# Mutating a nanobody against a Pantoea dispersa DUF5082 protein

The starting design is a nanobody that sits on a helical surface of its target, a DUF5082 domain-containing protein from Pantoea dispersa.

Target sequence: MSALSARYEGALKENQDMKYALSAADSGERRRADELKESRLGALNAALLSISNRITETHKELYETSATAAYYQKECEKNDGGAFSNTCEMASRYGLQAASLREQIGSLEKNAEILNEQILALDSKG

Starting nanobody: QVQLVETGGGLVQAGGSLRLSCAASGSTSALSLMGWFRQAPGKEREFVATIRRRGGRTYYADSVKGRFTISRDNGKNMVYLQMHSLKPEDTAIYYCAASVLRITTEPARYVYWGQGTQVTVSS

Structure prediction before any mutation:
Amino acid sequence: MSALSARYEGALKENQDMKYALSAADSGERRRADELKESRLGALNAALLSISNRITETHKELYETSATAAYYQKECEKNDGGAFSNTCEMASRYGLQAASLREQIGSLEKNAEILNEQILALDSKG
Amino acid sequence: QVQLVETGGGLVQAGGSLRLSCAASGSTSALSLMGWFRQAPGKEREFVATIRRRGGRTYYADSVKGRFTISRDNGKNMVYLQMHSLKPEDTAIYYCAASVLRITTEPARYVYWGQGTQVTVSS
Repeated sequence: MSALSARYEGALKENQDMKYALSAADSGERRRADELKESRLGALNAALLSISNRITETHKELYETSATAAYYQKECEKNDGGAFSNTCEMASRYGLQAASLREQIGSLEKNAEILNEQILALDSKG
Repeated sequence: QVQLVETGGGLVQAGGSLRLSCAASGSTSALSLMGWFRQAPGKEREFVATIRRRGGRTYYADSVKGRFTISRDNGKNMVYLQMHSLKPEDTAIYYCAASVLRITTEPARYVYWGQGTQVTVSS
């Protein structure tokens, strides 16, 4: 009776010690994974903010460039091509610059889409 | 390019209701937030409500909580502002706006703007 009881209680303690050790190791792995995920999310959000600021700045540039192109286009249409006027050439030049700014905005928007998808994937996986 | 078009503005009596709609087109997958701002004559543009594109989390200005509801359709390219119990102080131009950021109520952080729709609440 006492020898069998001591073996049984020893096995229970060994089982419980092993359970605690496995739980502690598993908690450590989850903690490390959570820290990496938080660091990665932080980097992604910082990049997204940078892209948001660049989109804002590029839109301001596009607005100004488009207004300038529209001004020269209107002057070009008045047939004011005298010695003081290269208005049709200026309209074309600023129009091309506006087109380039639109392409830049499109590229920034695509990058924002990619970052948002990476953030969503990271949040859903773990 | 992202484009936003508002509809649904108009004249309504105090205590009445109105529903604003915003259709987004273009590269809309870049957008994380869509929402509404308003501007009354002589005042600065103010935040009204915003909804996150994924998950549908909503944020409201204190002045409209309980009276306004922001929502979106299943396609996620439409955002609505249901306004109830309207007051004369709700009179403003209402702007649809969108951001690539996940959380903000600051107008400067919203990159895309609609042309606005007038809401007038008469007593």

Numbering is sequential along each chain and follows no antibody scheme. In the binder's CDR3, V100, L101 and V111 cover target L48, L49, S52, I55 and A112. Around them, binder R102 forms a salt bridge with target D123, while binder R109 and Y112 hydrogen-bond to target N53 and E109, respectively. CDR1 meets target E109, E113 and N116, and CDR2 reaches target L120. All structures and binding changes here are computed, not measured.

Each trial mutates the baseline, the best binder so far, and its mutations carry forward only if the variant improves on it.

1. With S to A at position 29, L to F at position 101 and R to L at position 109, predicted affinity is far lower than the baseline's. The variant cannot be placed reliably, so its contacts are unknown. The new side chains cannot make the old hydrogen bonds to target E113 and N53, and phenylalanine may crowd target L48, L49 and S52.

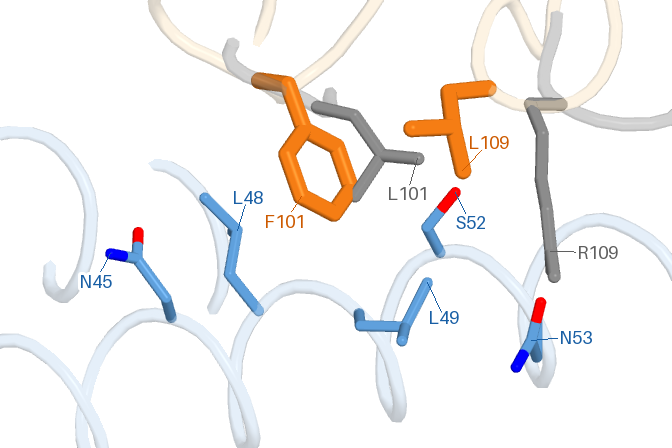
L to F at position 101 and R to L at position 109, with old side chains gray, new ones orange, and target residues including L48, L49 and N53 blue. Each close-up shows one of several predicted models, with close polar atoms joined by dashes; a bond that most other predictions lack is treated as absent in the text.

2. S to N at position 32, L to N at position 101 and Y to N at position 112 are together predicted to be highly unfavorable. No dependable pose emerges. Small, polar asparagine is probably a poor substitute for the leucine against target L48 and L49, or for the ring against target H59.

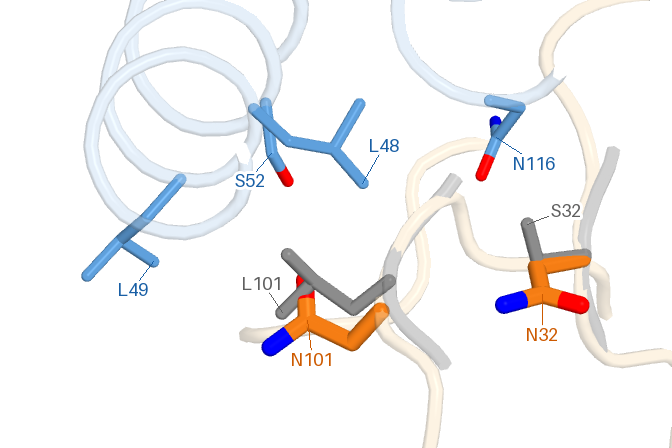
L to N at position 101 and S to N at position 32, overlaid on the baseline pose near target L48, L49, S52 and N116.

3. S to D at position 27, A to R at position 30 and L to F at position 101 are flagged for a large predicted affinity loss. The binding mode is uncertain. Aspartate could repel target E109, and arginine may not fit where alanine rests against that residue. The phenylalanine shared with trial 1 is another suspect.

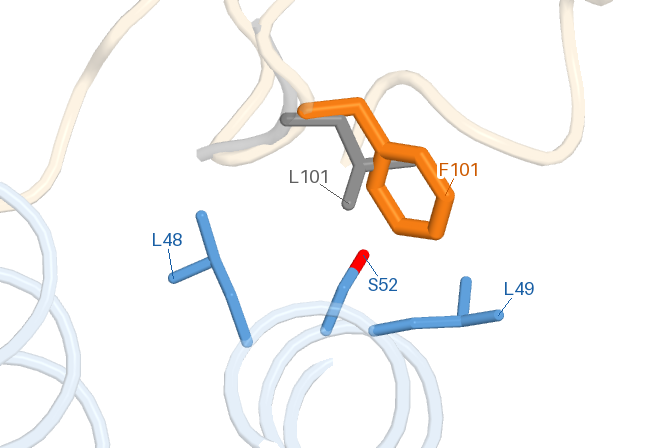
L to F at position 101, overlaid on the baseline pose beside target L48, L49 and S52.

4. S to L at position 32, R to T at position 54 and R to L at position 109 are expected to weaken affinity greatly. The leucines give up side-chain hydrogen bonds to target N116 and N53, and threonine has less reach toward target L120. Without a trustworthy pose, the cause stays open.

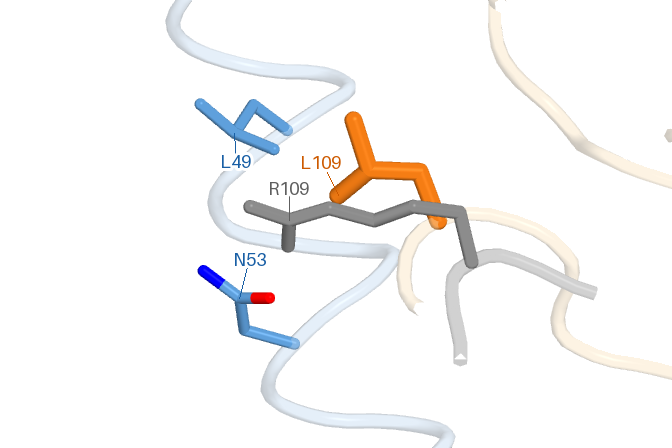
R to L at position 109, beside target L49 and N53.

5. With A to E at position 108, modelled affinity is similar to the baseline's, and the mutation is not kept. Alanine only grazes target T56 and glutamate finds no lasting partner, which suggests a peripheral position that tolerates charge.

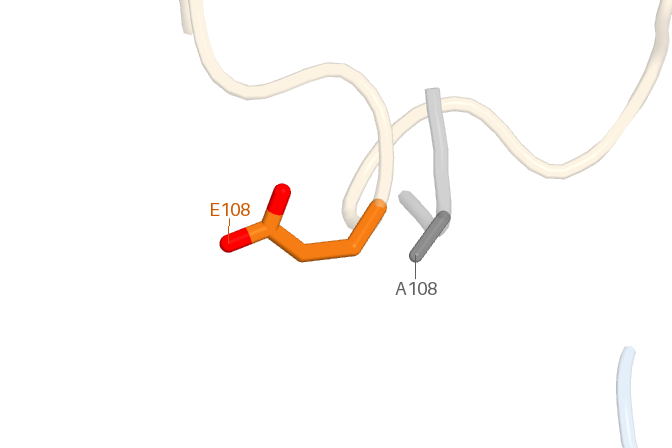
A to E at position 108, with no target residue near enough to draw.

6. R to K at position 109, V to I at position 111 and Y to T at position 112 are computed to be unfavorable. The complex is poorly defined. The first two mutations are conservative, whereas threonine is probably too short to replace tyrosine against target H59 and E109, though the trial does not separate their effects.

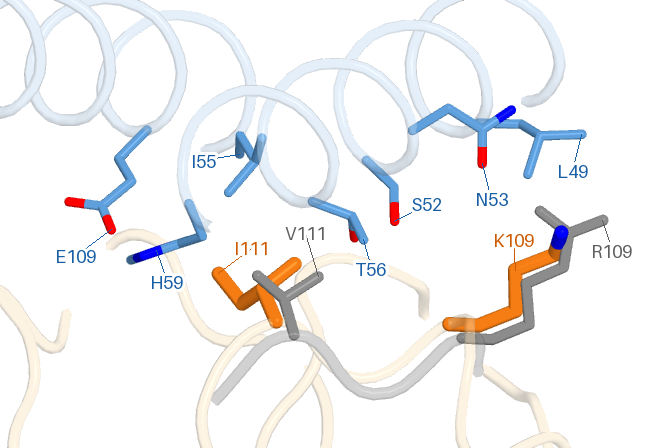
V to I at position 111 and R to K at position 109, near target L49, N53, I55 and H59.

7. R to G at position 57 registers a predicted affinity gain and enters the baseline. Neither residue holds a steady contact with the target, and elsewhere binder R102 loses its salt bridge to target D123. The contacts do not explain the gain.

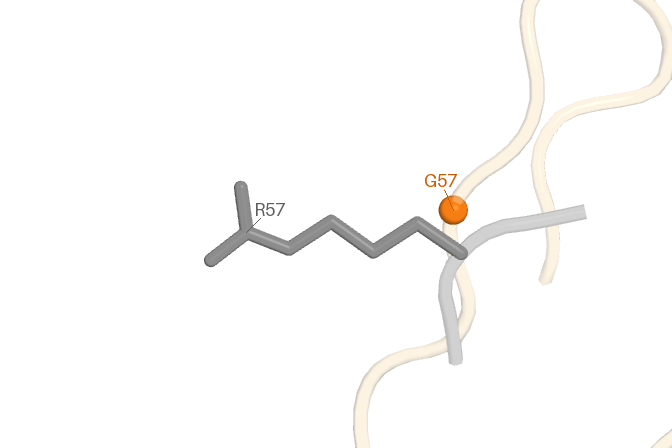
R to G at position 57, with no target residue within drawing range.

8. R to V at position 102 is predicted to weaken affinity. In the baseline, arginine lies against target I119 and L120, while valine keeps only I119. The loss plausibly comes from covering less of this hydrophobic patch.

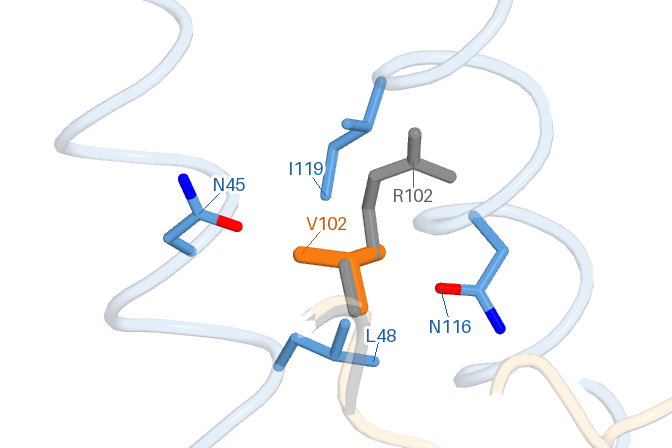
R to V at position 102, with the old binder overlaid on the new pose near target N45, L48, N116 and I119.

9. With R to N at position 109, computed affinity is about level with the baseline, which stays in place. Arginine leans on target L49 and hydrogen-bonds to target N53, whereas asparagine merely brushes L49 and S52. The arginine's contacts therefore seem dispensable.

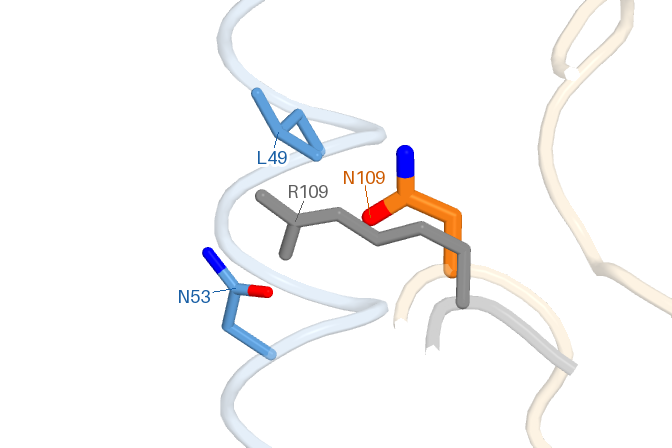
R to N at position 109, next to target L49 and N53.

10. L to V at position 101 is modelled as unfavorable for binding. Valine still meets target L48 and L49 but loses S52. Both side chains are hydrophobic, so leucine's extra reach and its shape appear to matter.

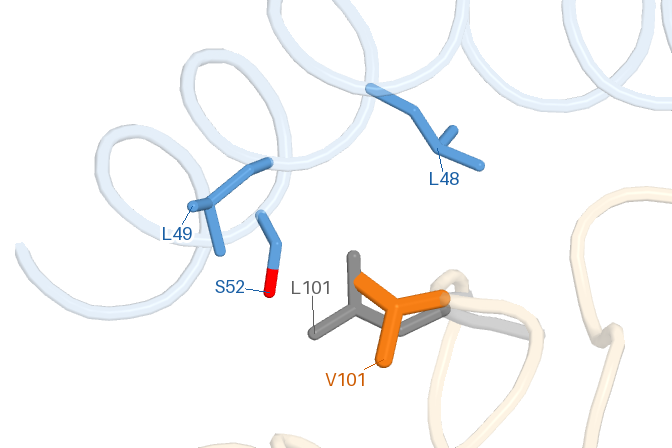
L to V at position 101, facing target L48, L49 and S52.

11. S to G at position 29, A to L at position 108 and Y to D at position 112 bring a large predicted affinity loss. No convincing pose results. Glycine removes the hydroxyl available to target E113. Aspartate removes the ring against target H59 and may repel target E109, the tyrosine's hydrogen-bond partner.

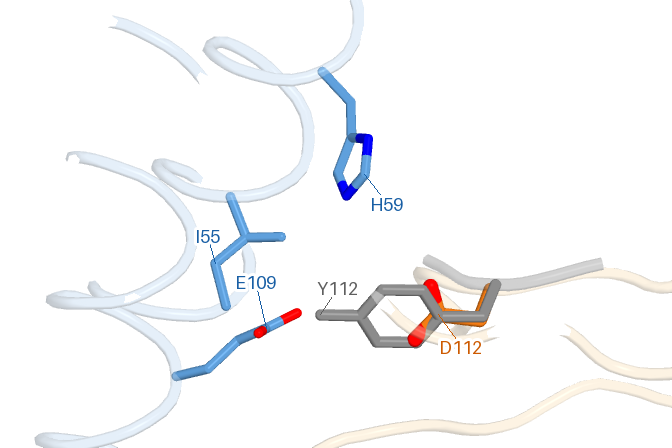
Y to D at position 112, near target I55, H59 and E109.

12. S to D at position 32, G to Y at position 55 and V to P at position 100 are expected to weaken affinity sharply. The new contacts cannot be assigned. In the baseline, binder V100 nestles against target S52, I55 and A112, and its backbone hydrogen-bonds to target N116. Proline restricts the backbone and could distort this arrangement.

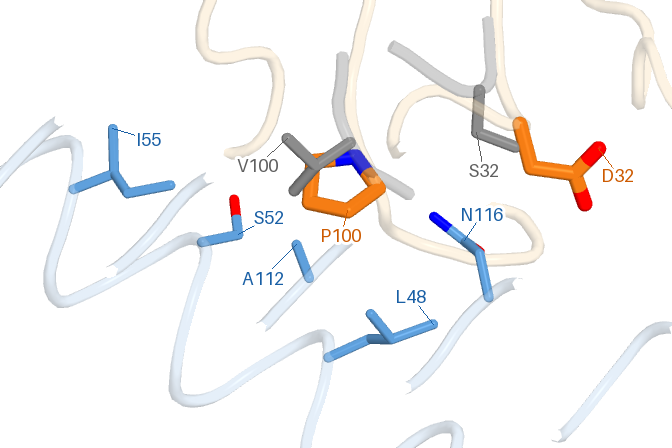
V to P at position 100 and S to D at position 32, near target S52, I55, A112 and N116.

13. With S to I at position 29, R to Y at position 54 and L to Y at position 101, predicted affinity falls far below the baseline's. The pose is unresolved. Isoleucine lacks serine's hydroxyl for target E113, and tyrosine cannot keep the salt bridge that binder R54 makes with target E117 in this baseline. A ring at position 101 may again be too bulky.

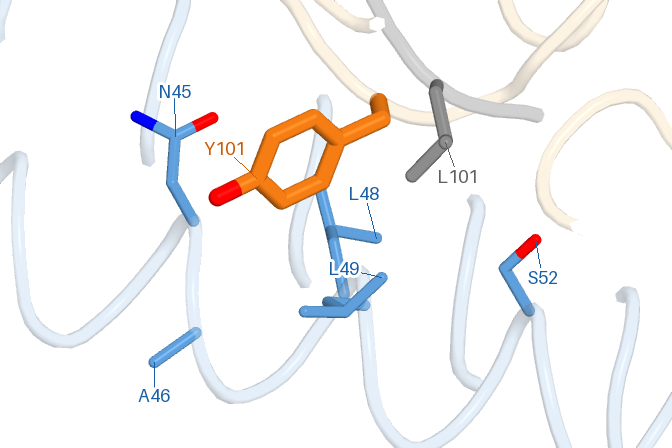
L to Y at position 101, among target residues including L48, L49 and S52.

14. S to W at position 27, S to L at position 32 and V to F at position 100 are computed to be strongly unfavorable. All three add bulk, near target E109, N116 and A112 respectively. Crowding is a reasonable inference, although there is no reliable structure to confirm it.

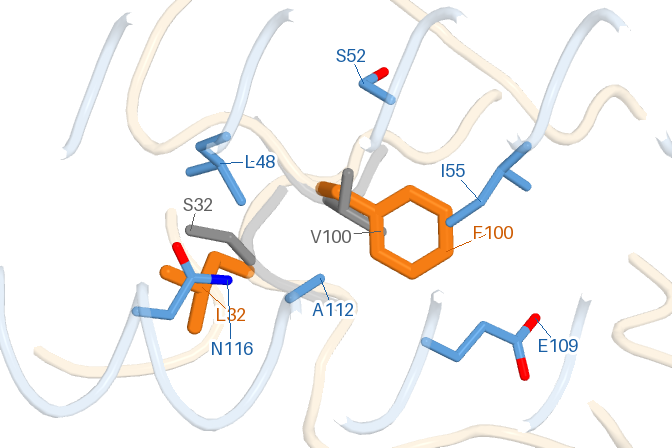
V to F at position 100 and S to L at position 32, near target S52, I55, A112 and N116.

15. A to G at position 30, L to A at position 101 and R to W at position 102 are flagged for a large modelled affinity loss. The binder's placement is unclear. Alanine probably leaves target L48 and L49 poorly covered, in line with trial 10, but a looser CDR1 or a bulky tryptophan near target I119 could also contribute.

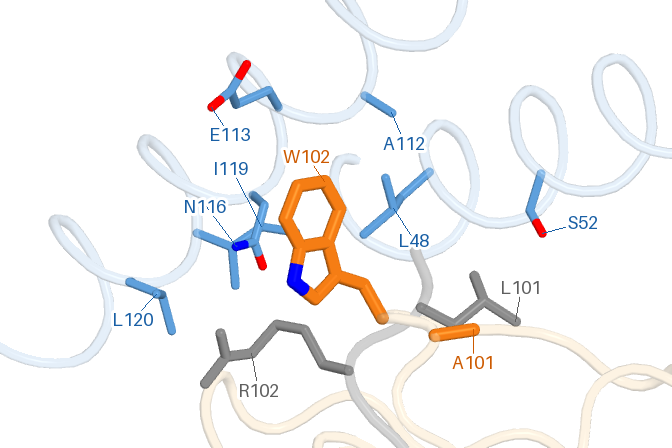
R to W at position 102 and L to A at position 101, near target L48, S52, I119 and L120.

16. S to A at position 32, R to V at position 102 and A to E at position 108 are predicted to improve affinity, and all three join the baseline. Binder A32 sits against target N116, which serine only skims. Binder V102 covers target N116, I119 and L120, while binder E108 has no stable partner. Elsewhere, binder A30 regains a backbone hydrogen bond to target N116 and binder R52 reaches target L120, although binder S29 loses its packing against target E113. Alone, the valine is unfavorable (trial 8) and the glutamate neutral (trial 5), so the gain seems to depend on A32 or on the combination.

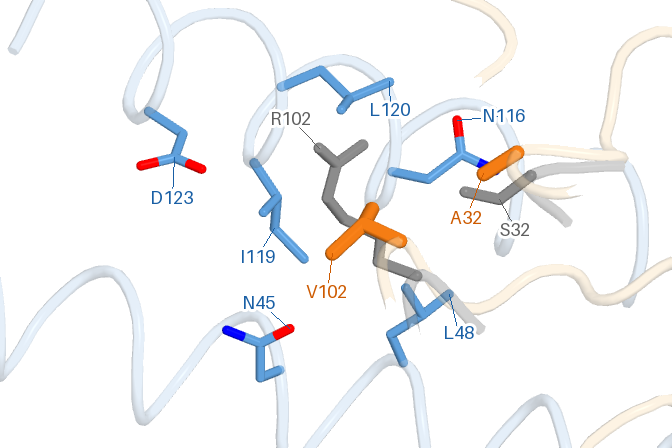
R to V at position 102 and S to A at position 32, near target N116, I119, L120 and D123.

17. With A to S at position 30, R to Q at position 109 and V to N at position 111, predicted affinity is higher than the baseline's, and all three are kept. Binder N111 retains valine's contact with target I55 and adds hydrogen bonds to target T56 and to the side chain and backbone of target S52. Binder S30 preserves alanine's contacts, binder Q109 only grazes target L49 and S52, and binder S27 gains a hydrogen bond to target E109. The asparagine's polar contacts are a plausible cause, but no variant isolates them.

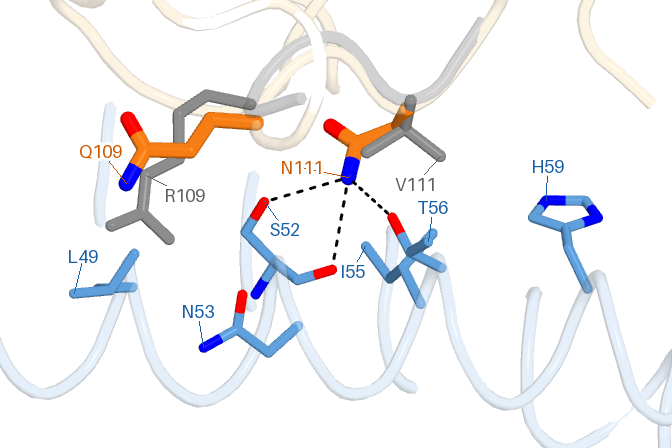
V to N at position 111 and R to Q at position 109, near target L49, S52, I55 and T56.

The trial 17 variant is the best overall, with predicted binding far better than the starting design's. Its new residues are S30, A32, G57, V102, E108, Q109 and N111.

Final nanobody: QVQLVETGGGLVQAGGSLRLSCAASGSTSSLALMGWFRQAPGKEREFVATIRRRGGGTYYADSVKGRFTISRDNGKNMVYLQMHSLKPEDTAIYYCAASVLVITTEPEQYNYWGQGTQVTVSS

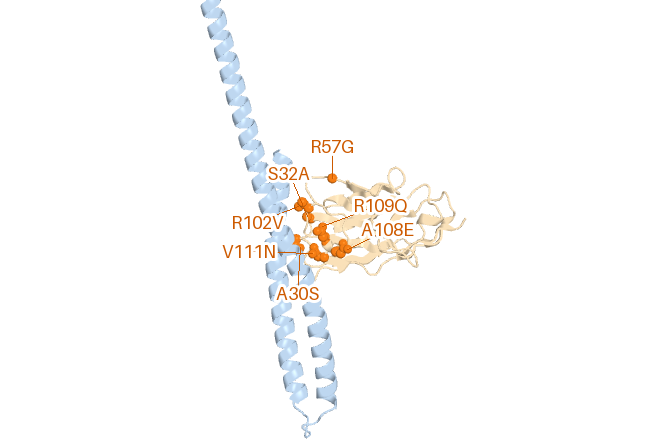
The whole final complex, with the target pale blue, the binder pale orange and side chains that differ from the start as orange spheres.

Against this target, the predictions favor a closely fitted aliphatic center in CDR3. Binder V100 sits against target S52, I55 and A112, and binder L101 spans target L48, L49 and S52. Position 102 does best when it covers both target I119 and L120, which valine achieves only alongside other mutations.

Around that center, the favored binder has N111 bonding to target S52 and T56, and Y112 meeting target H59 and E109. Small CDR1 residues, serines at 27, 29 and 30 and alanine at 32, fit along target E109, E113 and N116. Position 108 tolerates glutamate, position 109 accepts a neutral amide, and glycine is favored at 57 for reasons the contacts do not reveal.

The clearest thing to avoid is shortening binder L101. The predictions also disfavor aromatic or polar residues there, proline or phenylalanine at 100, bulky CDR1 residues and replacing Y112, although that evidence comes only from combined mutations.